Student: The target is a BolA family transcriptional regulator from unclassified Pelagibacteraceae, possibly just one domain of it: MINCMNLEKIKNLLINISQFEIIKIIDNSSSHASHKGVQGLLNNLTHVEIHVKNPNNLNRLDIHRQIYNNLNSEIELGLHSIEIKILKN

The starting design is an 88-residue minibinder: QSLFPGSSDEEIGEKSLSIFQRGRKKLSPENWEDIKHMFINNFGSLVEDLSGEEKFEKAIKDPEVLLEVYKAGSAMLEKILRRILALV

Modelled complex:
Amino acid sequence: MINCMNLEKIKNLLINISQFEIIKIIDNSSSHASHKGVQGLLNNLTHVEIHVKNPNNLNRLDIHRQIYNNLNSEIELGLHSIEIKILKN
Amino acid sequence: QSLFPGSSDEEIGEKSLSIFQRGRKKLSPENWEDIKHMFINNFGSLVEDLSGEEKFEKAIKDPEVLLEVYKAGSAMLEKILRRILALV
């Protein structure tokens, strides 16, 4: 449940992006995380993977910039990795 | 707050480079590996096909590359740089 709420927060932060499509947001925190020091705490979102479609053929730098700029607050709170995969059209 | 208030683009690239070189010199191998992985995970697809340690090492020695990375994700690059500064 808490991980679902964290991913919904990410989805809502990206909701105003219109130049490309967010297809999927995956929480990869457990595959890269150490659970040291988080005993008894809810997991913070540290690693996300975002799949996008780029029908308008935007520059990859622009896609990265838009996603990262919209997630600045999460980066300050603990998000360490945002992996962007541009899917085939 | 910004790590580079009032800095020109050229200064941002050069200051970022300086911080990475301090980290390379001062950090333990384990901490340096963490910095490298954080950089590659976030920016590897932007900086040529960054497919290994050699390309990371080349990127952090080029202030123009670091400026381009900064423009693509300034908050994340500053997070990496602040982590280096906290550990040296």

How does it sit on the target?

Tutor: Every structure and outcome here is a computed prediction, not an experimental measurement. The binder leans on its helices 2 and 5. In helix 2, N42 hydrogen-bonds to target Y68 and the backbone of target H80 and I82, and rests against target Y68 and S81. Binder M38 lies on target H80, and binder L46 on target L61 and H64. In helix 5, M76 nestles among target Y68, I75, H80 and I82, while binder K79 hydrogen-bonds to the backbone of target I75 and L79.

Student: Each trial changes the best binder so far, the template. The first change is L46Y, at the leucine against target L61 and H64. Will it let the binder engage the target more strongly?

Tutor: No, less strongly, by prediction. The tyrosine keeps both neighbours and adds a backbone hydrogen bond to target R60, so the contacts don't explain the loss.

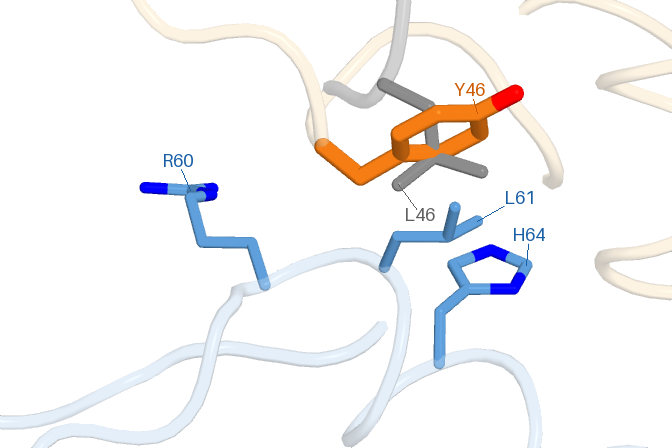
L46Y beside target R60, L61 and H64, with the old side chain gray, the new one orange and target residues blue. Throughout, dashed lines are the polar contacts of just the one model drawn; the text counts only contacts that most of the models share.

Student: Characterise the effect of N42D, at the asparagine bonded to target Y68, H80 and I82.

Tutor: Very unfavourable: predicted binding suffers greatly, and no reliable pose emerges. Aspartate has a similar shape but is charged and lacks the amide's hydrogen-bond donor, which the target backbone probably needs.

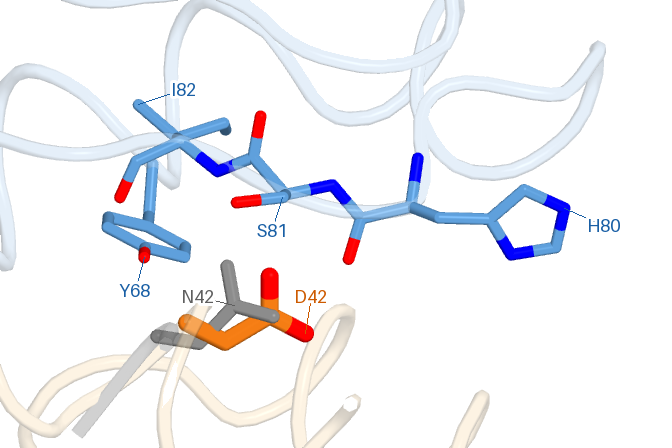
N42D laid onto the earlier design's pose, with target Y68, H80, S81 and I82.

Student: N42S+R83E replaces that asparagine and an arginine that grazes target H80. Is it predicted to improve on the template?

Tutor: No, it is a large step backward. The binder cannot be placed with confidence. Serine may be too short to span the asparagine's partners, though this trial cannot separate that from the charge reversal.

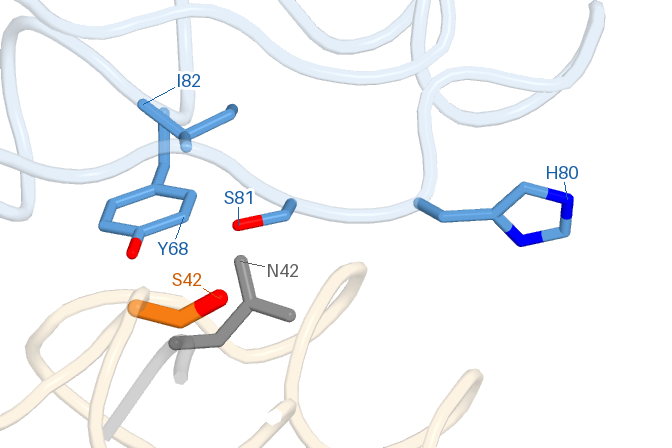
N42S with target Y68, H80, S81 and I82.

Student: Binder A72 lightly touches target L61, H64, R65 and Y68, and binder G73 brushes that same Y68. Does A72E+G73M make a better binder?

Tutor: No, a far worse one in the prediction, with no dependable pose. Two small residues grow at once, and either might crowd the target helix.

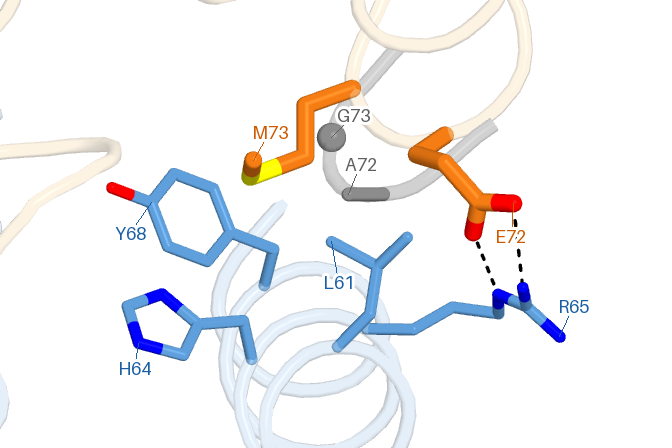
A72E+G73M with target L61, H64, R65 and Y68.

Student: Does A72M alone, at that lightly touching alanine, strengthen the binder's hold?

Tutor: No, predicted binding gets much weaker, and the pose is again uncertain. Methionine adds no charge, which suggests that space is the problem here.

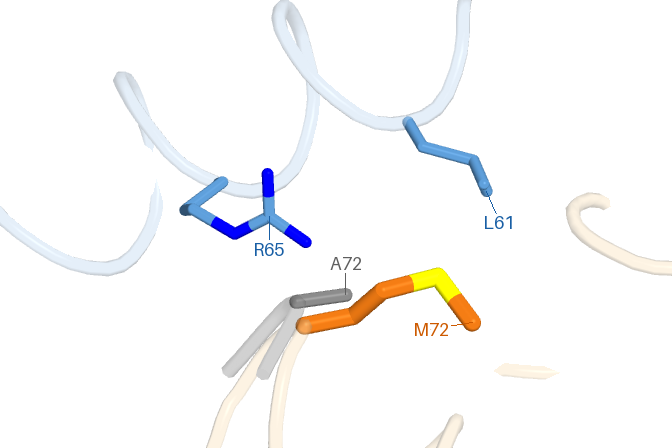
A72M with target L61 and R65.

Student: Binder K79 bonds to the backbone of target I75 and L79. Will K79D let the binder engage more strongly?

Tutor: No, it is expected to engage far less strongly. No convincing complex forms. Lysine can donate hydrogen bonds to backbone carbonyls, whereas a short, negative aspartate would probably be repelled by them.

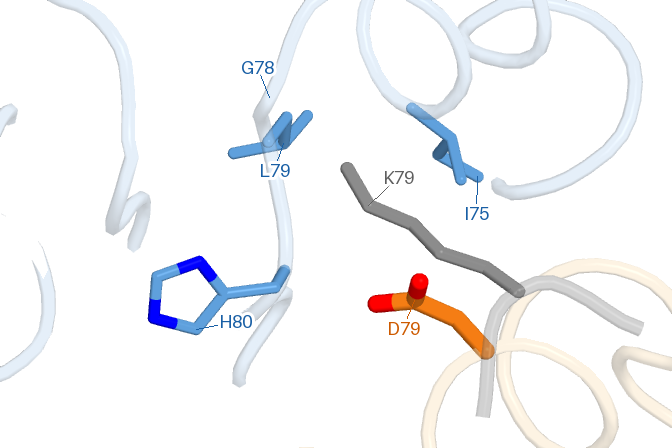
K79D with target I75, G78, L79 and H80.

Student: N42D+A75K changes the asparagine bonded to target Y68, H80 and I82, plus an alanine just reaching target N72 and I75. What is its effect?

Tutor: Strongly unfavourable for predicted binding, with no trustworthy pose. N42D does this alone, so we learn little about the lysine.

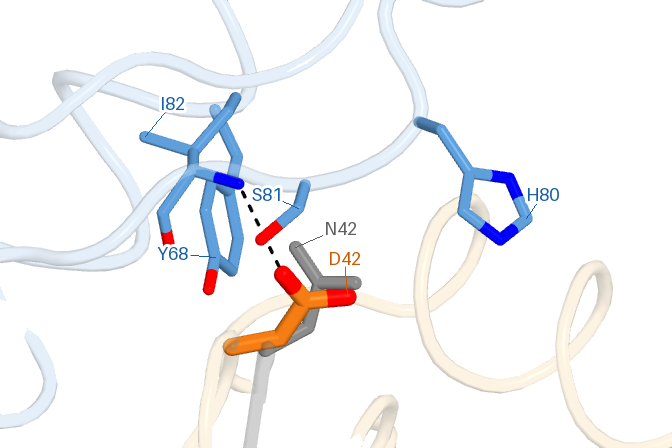
N42D with target Y68, H80, S81 and I82.

Student: I40V+A75L changes the same alanine and an isoleucine with no lasting target contact. Is it an improvement on the template?

Tutor: Yes, a predicted improvement, and both changes enter the template. Binder L75 now lies against target N72, I75 and E76. Leucine plausibly covers surface that alanine leaves open, although a contribution from I40V cannot be excluded.

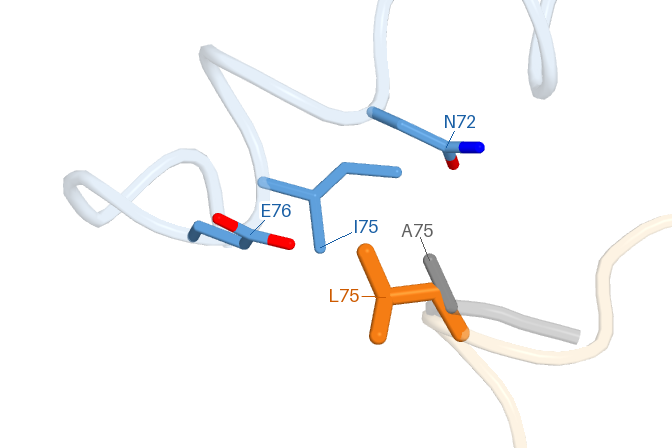
A75L with target N72, I75 and E76.

Student: In this template, binder N42 keeps its partners and adds a backbone hydrogen bond to target H64. Does N42S alone make a better binder?

Tutor: No, it is predicted to be far worse, and its placement is unresolved. With serine and aspartate both faring badly, the site seems to need the amide's reach as well as its donor.

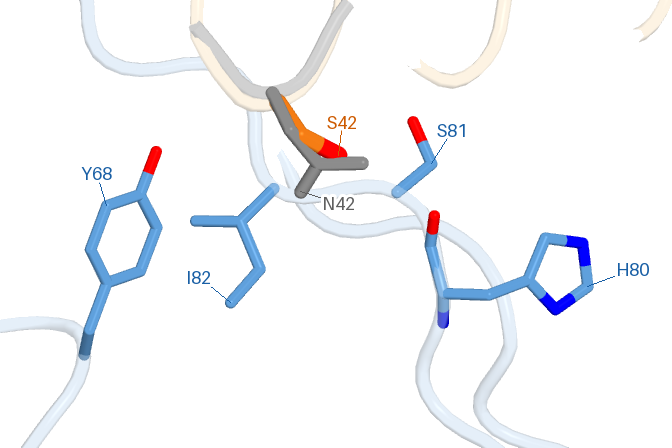
N42S with target Y68, H80, S81 and I82.

Student: Binder M38 rests on target H80, and binder L46 now on target R60, L61 and H64. Does M38S+L46M strengthen the hold?

Tutor: No, modelled binding gets much weaker. The serine makes no steady contact, and the methionine keeps only target L61 and H64. Binder S45 gains hydrogen bonds and binder F43 shifts from target H64 to Y68, but binder N42 loses its bond to the former and its packing on the latter. Uncovering target H80 may matter, though either change could be responsible.

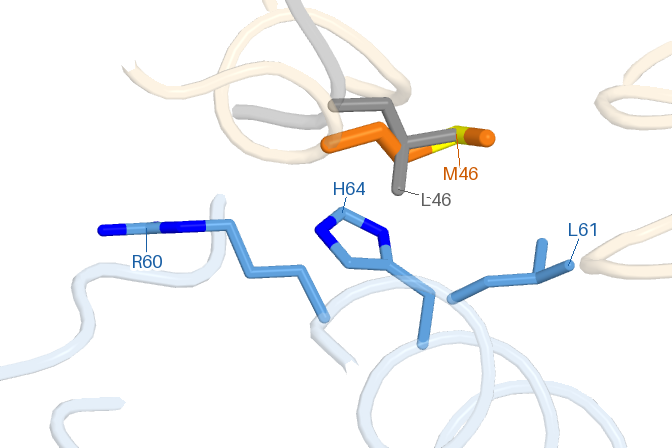
L46M with target R60, L61 and H64.

Student: Binder M76 sits among target Y68, I75, H80 and I82. Will M76F let the binder engage more strongly?

Tutor: No, far less strongly by prediction, with no settled pose. Both residues are hydrophobic, but a rigid ring probably cannot fit where flexible methionine does.

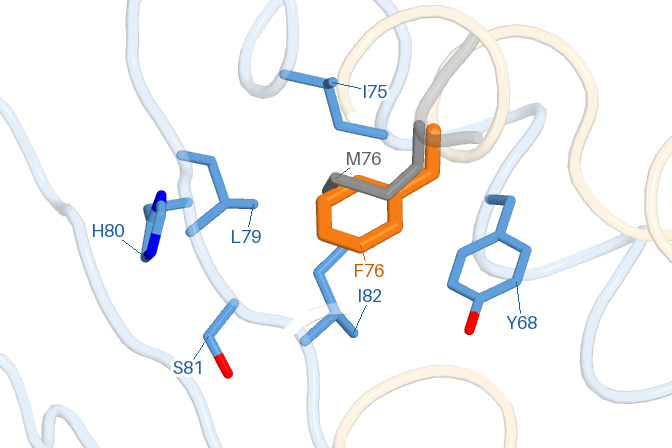
M76F with target Y68, I75, L79, H80, S81 and I82.

Student: Characterise the effect of M38Q, at the methionine lying on target H80.

Tutor: Favourable: predicted binding improves, and the change joins the template. Glutamine still rests on target H80 and now hydrogen-bonds to its side chain and backbone, while binder R83 also settles against it. The likely advantage is methionine-like length with a polar tip.

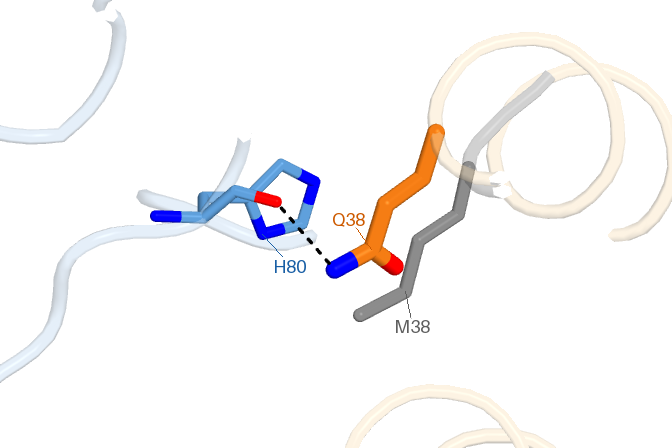
M38Q with target H80.

Student: Binder L81, in helix 5, has no steady contact with the target. Is L81A predicted to improve on the template?

Tutor: No, it is roughly equal, so the template keeps leucine. Alanine makes no steady contact either, which probably explains the indifference.

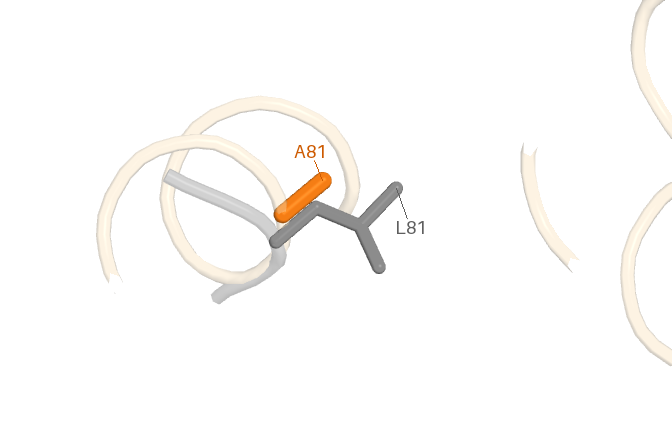
L81A, with no target residue close enough to be drawn.

Student: Binder L17 in helix 1 and K55 in helix 3 also lack steady target contacts. Does L17A+K55Y make a better binder?

Tutor: Yes, by prediction it does, and both changes are carried forward. Neither new residue engages the target, though binder S45 gains a hydrogen bond to the backbone of target I84. The effect may be indirect; the contacts don't show how it arises or from which change.

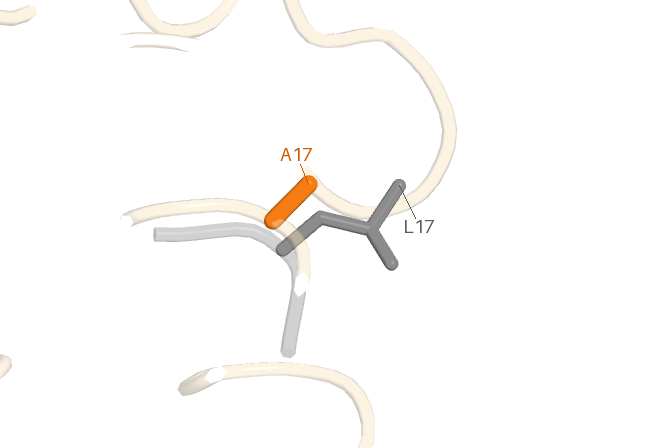
L17A, with no target residue near enough to be drawn.

Student: Binder S45 now bonds to target R60, H64 and I84, while binder A72 still skims target L61, H64, R65 and Y68. Does S45Y+A72W strengthen the hold?

Tutor: No, computed binding gets much weaker. The tyrosine lies against target R60 and I84 but gives up the backbone bond to I84, and the tryptophan meets target L61. Binder N42 loses its packing on target S81, and binder K79 its bond to target L79. The added bulk may dislodge these anchors.

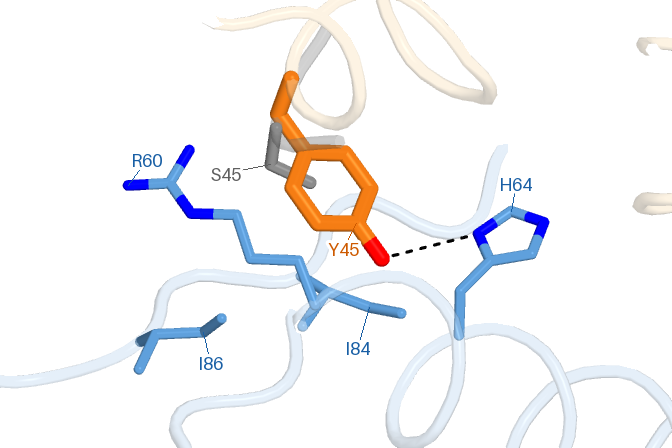
S45Y with target R60, H64, I84 and I86.

Student: N41Q+A72D changes that alanine again, plus an asparagine that brushes target S81, I82 and E83. Will the binder engage more strongly?

Tutor: No, it is predicted to engage less strongly. The glutamine hydrogen-bonds to target S81 and the aspartate forms a salt bridge with target R65, while binder S45 loses its bond to target H64. Putting a charge in a tight spot may cost more than the bridge returns, but neither change is isolated.

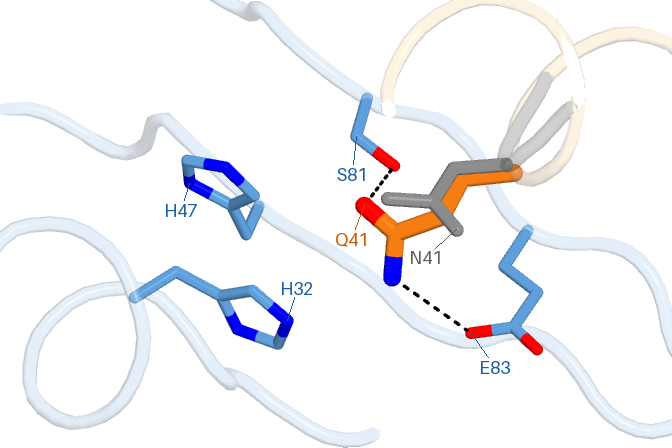
N41Q with target H32, H47, S81 and E83.

Student: Binder Q38 bonds to target H80, and binder V47, in a loop, grazes target R60. Characterise the effect of Q38R+V47P.

Tutor: Very unfavourable: predicted binding suffers badly. The arginine hardly reaches target H80, the proline still only grazes target R60, and binder N42 loses contacts with target Y68 and S81. Losing the glutamine's bonds is a likely cause, though proline could also distort the loop.

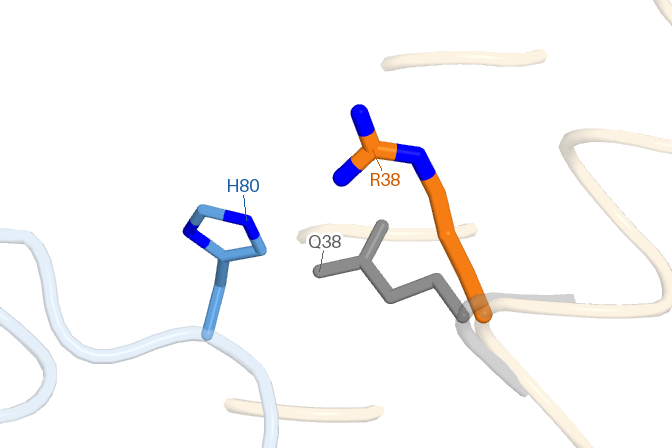
Q38R with target H80.

Student: Binder F43 makes only light contact with target Y68. Is F43V an improvement on the template?

Tutor: No, it is predicted to be a large step backward. Valine skims target H64 and Y68, but binder Q38 loses its hydrogen bonds to target H80, and binder N42 its side-chain bond to target Y68. The ring may brace helix 2 in position.

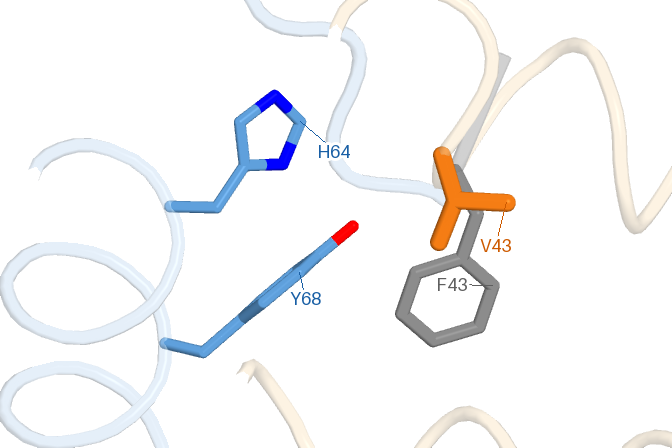
F43V with target H64 and Y68.

Student: Binder L46 lies against target L61 and H64, and binder R83 against target H80. Does L46F+R83K make a better binder?

Tutor: No, a far worse one as modelled. Phenylalanine keeps the leucine's partners and adds target Y68, but the new lysine has no steady contact, and binder Q38 lets go of target H80. The ring may shift helix 2, or the arginine may have supported the glutamine.

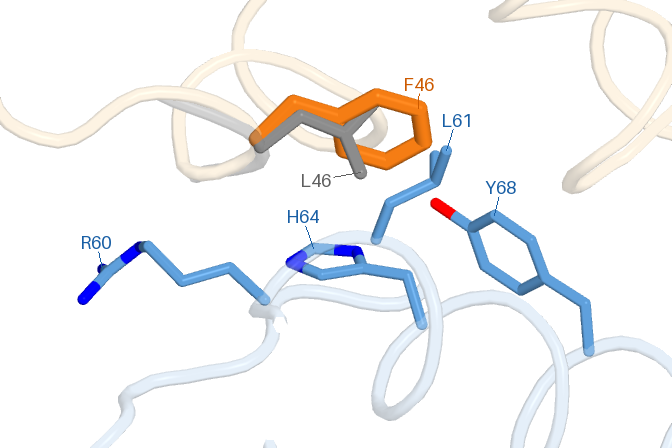
L46F with target R60, L61, H64 and Y68.

Student: Which design comes out best overall?

Tutor: The one carrying L17A+M38Q+I40V+K55Y+A75L. It has a confidently modelled interface and is predicted to bind far better than the start: QSLFPGSSDEEIGEKSASIFQRGRKKLSPENWEDIKHQFVNNFGSLVEDLSGEEYFEKAIKDPEVLLEVYKAGSLMLEKILRRILALV

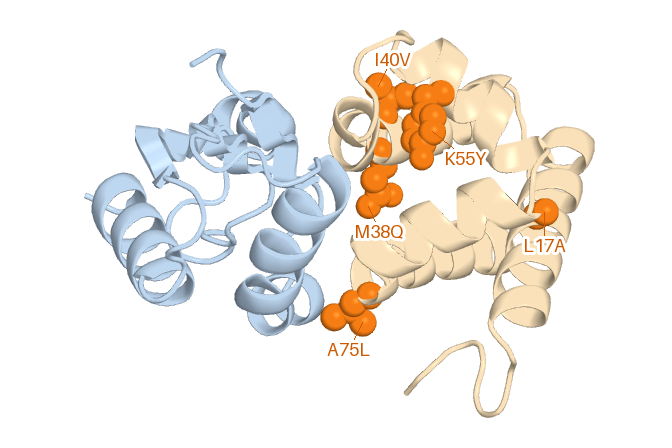
The whole final complex, with the target pale blue, the binder pale orange and side chains that differ from the start as orange spheres.

Student: What does this target want from a binder?

Tutor: The predictions favour hydrogen bonds to the target's backbone between I75 and I84. On the binder, that means asparagine at 42, glutamine at 38, lysine at 79 and probably a small serine at 45. Around these they favour non-aromatic hydrophobic side chains: methionine at 76, leucine at 46 and, on the evidence of a paired change, leucine at 75. Binder F43 seems to support the arrangement, and binder R83 flanks target H80. Binder E48 forms a salt bridge with target R60, though no trial tests it.

They disfavour aspartate at binder positions 42 or 79, shorter residues at 42 or 43, rings at 46 or 76, and growth beyond alanine at 72. Extra contacts bring no predicted gain in these trials when they come at the expense of the hydrogen bonds to the target's backbone.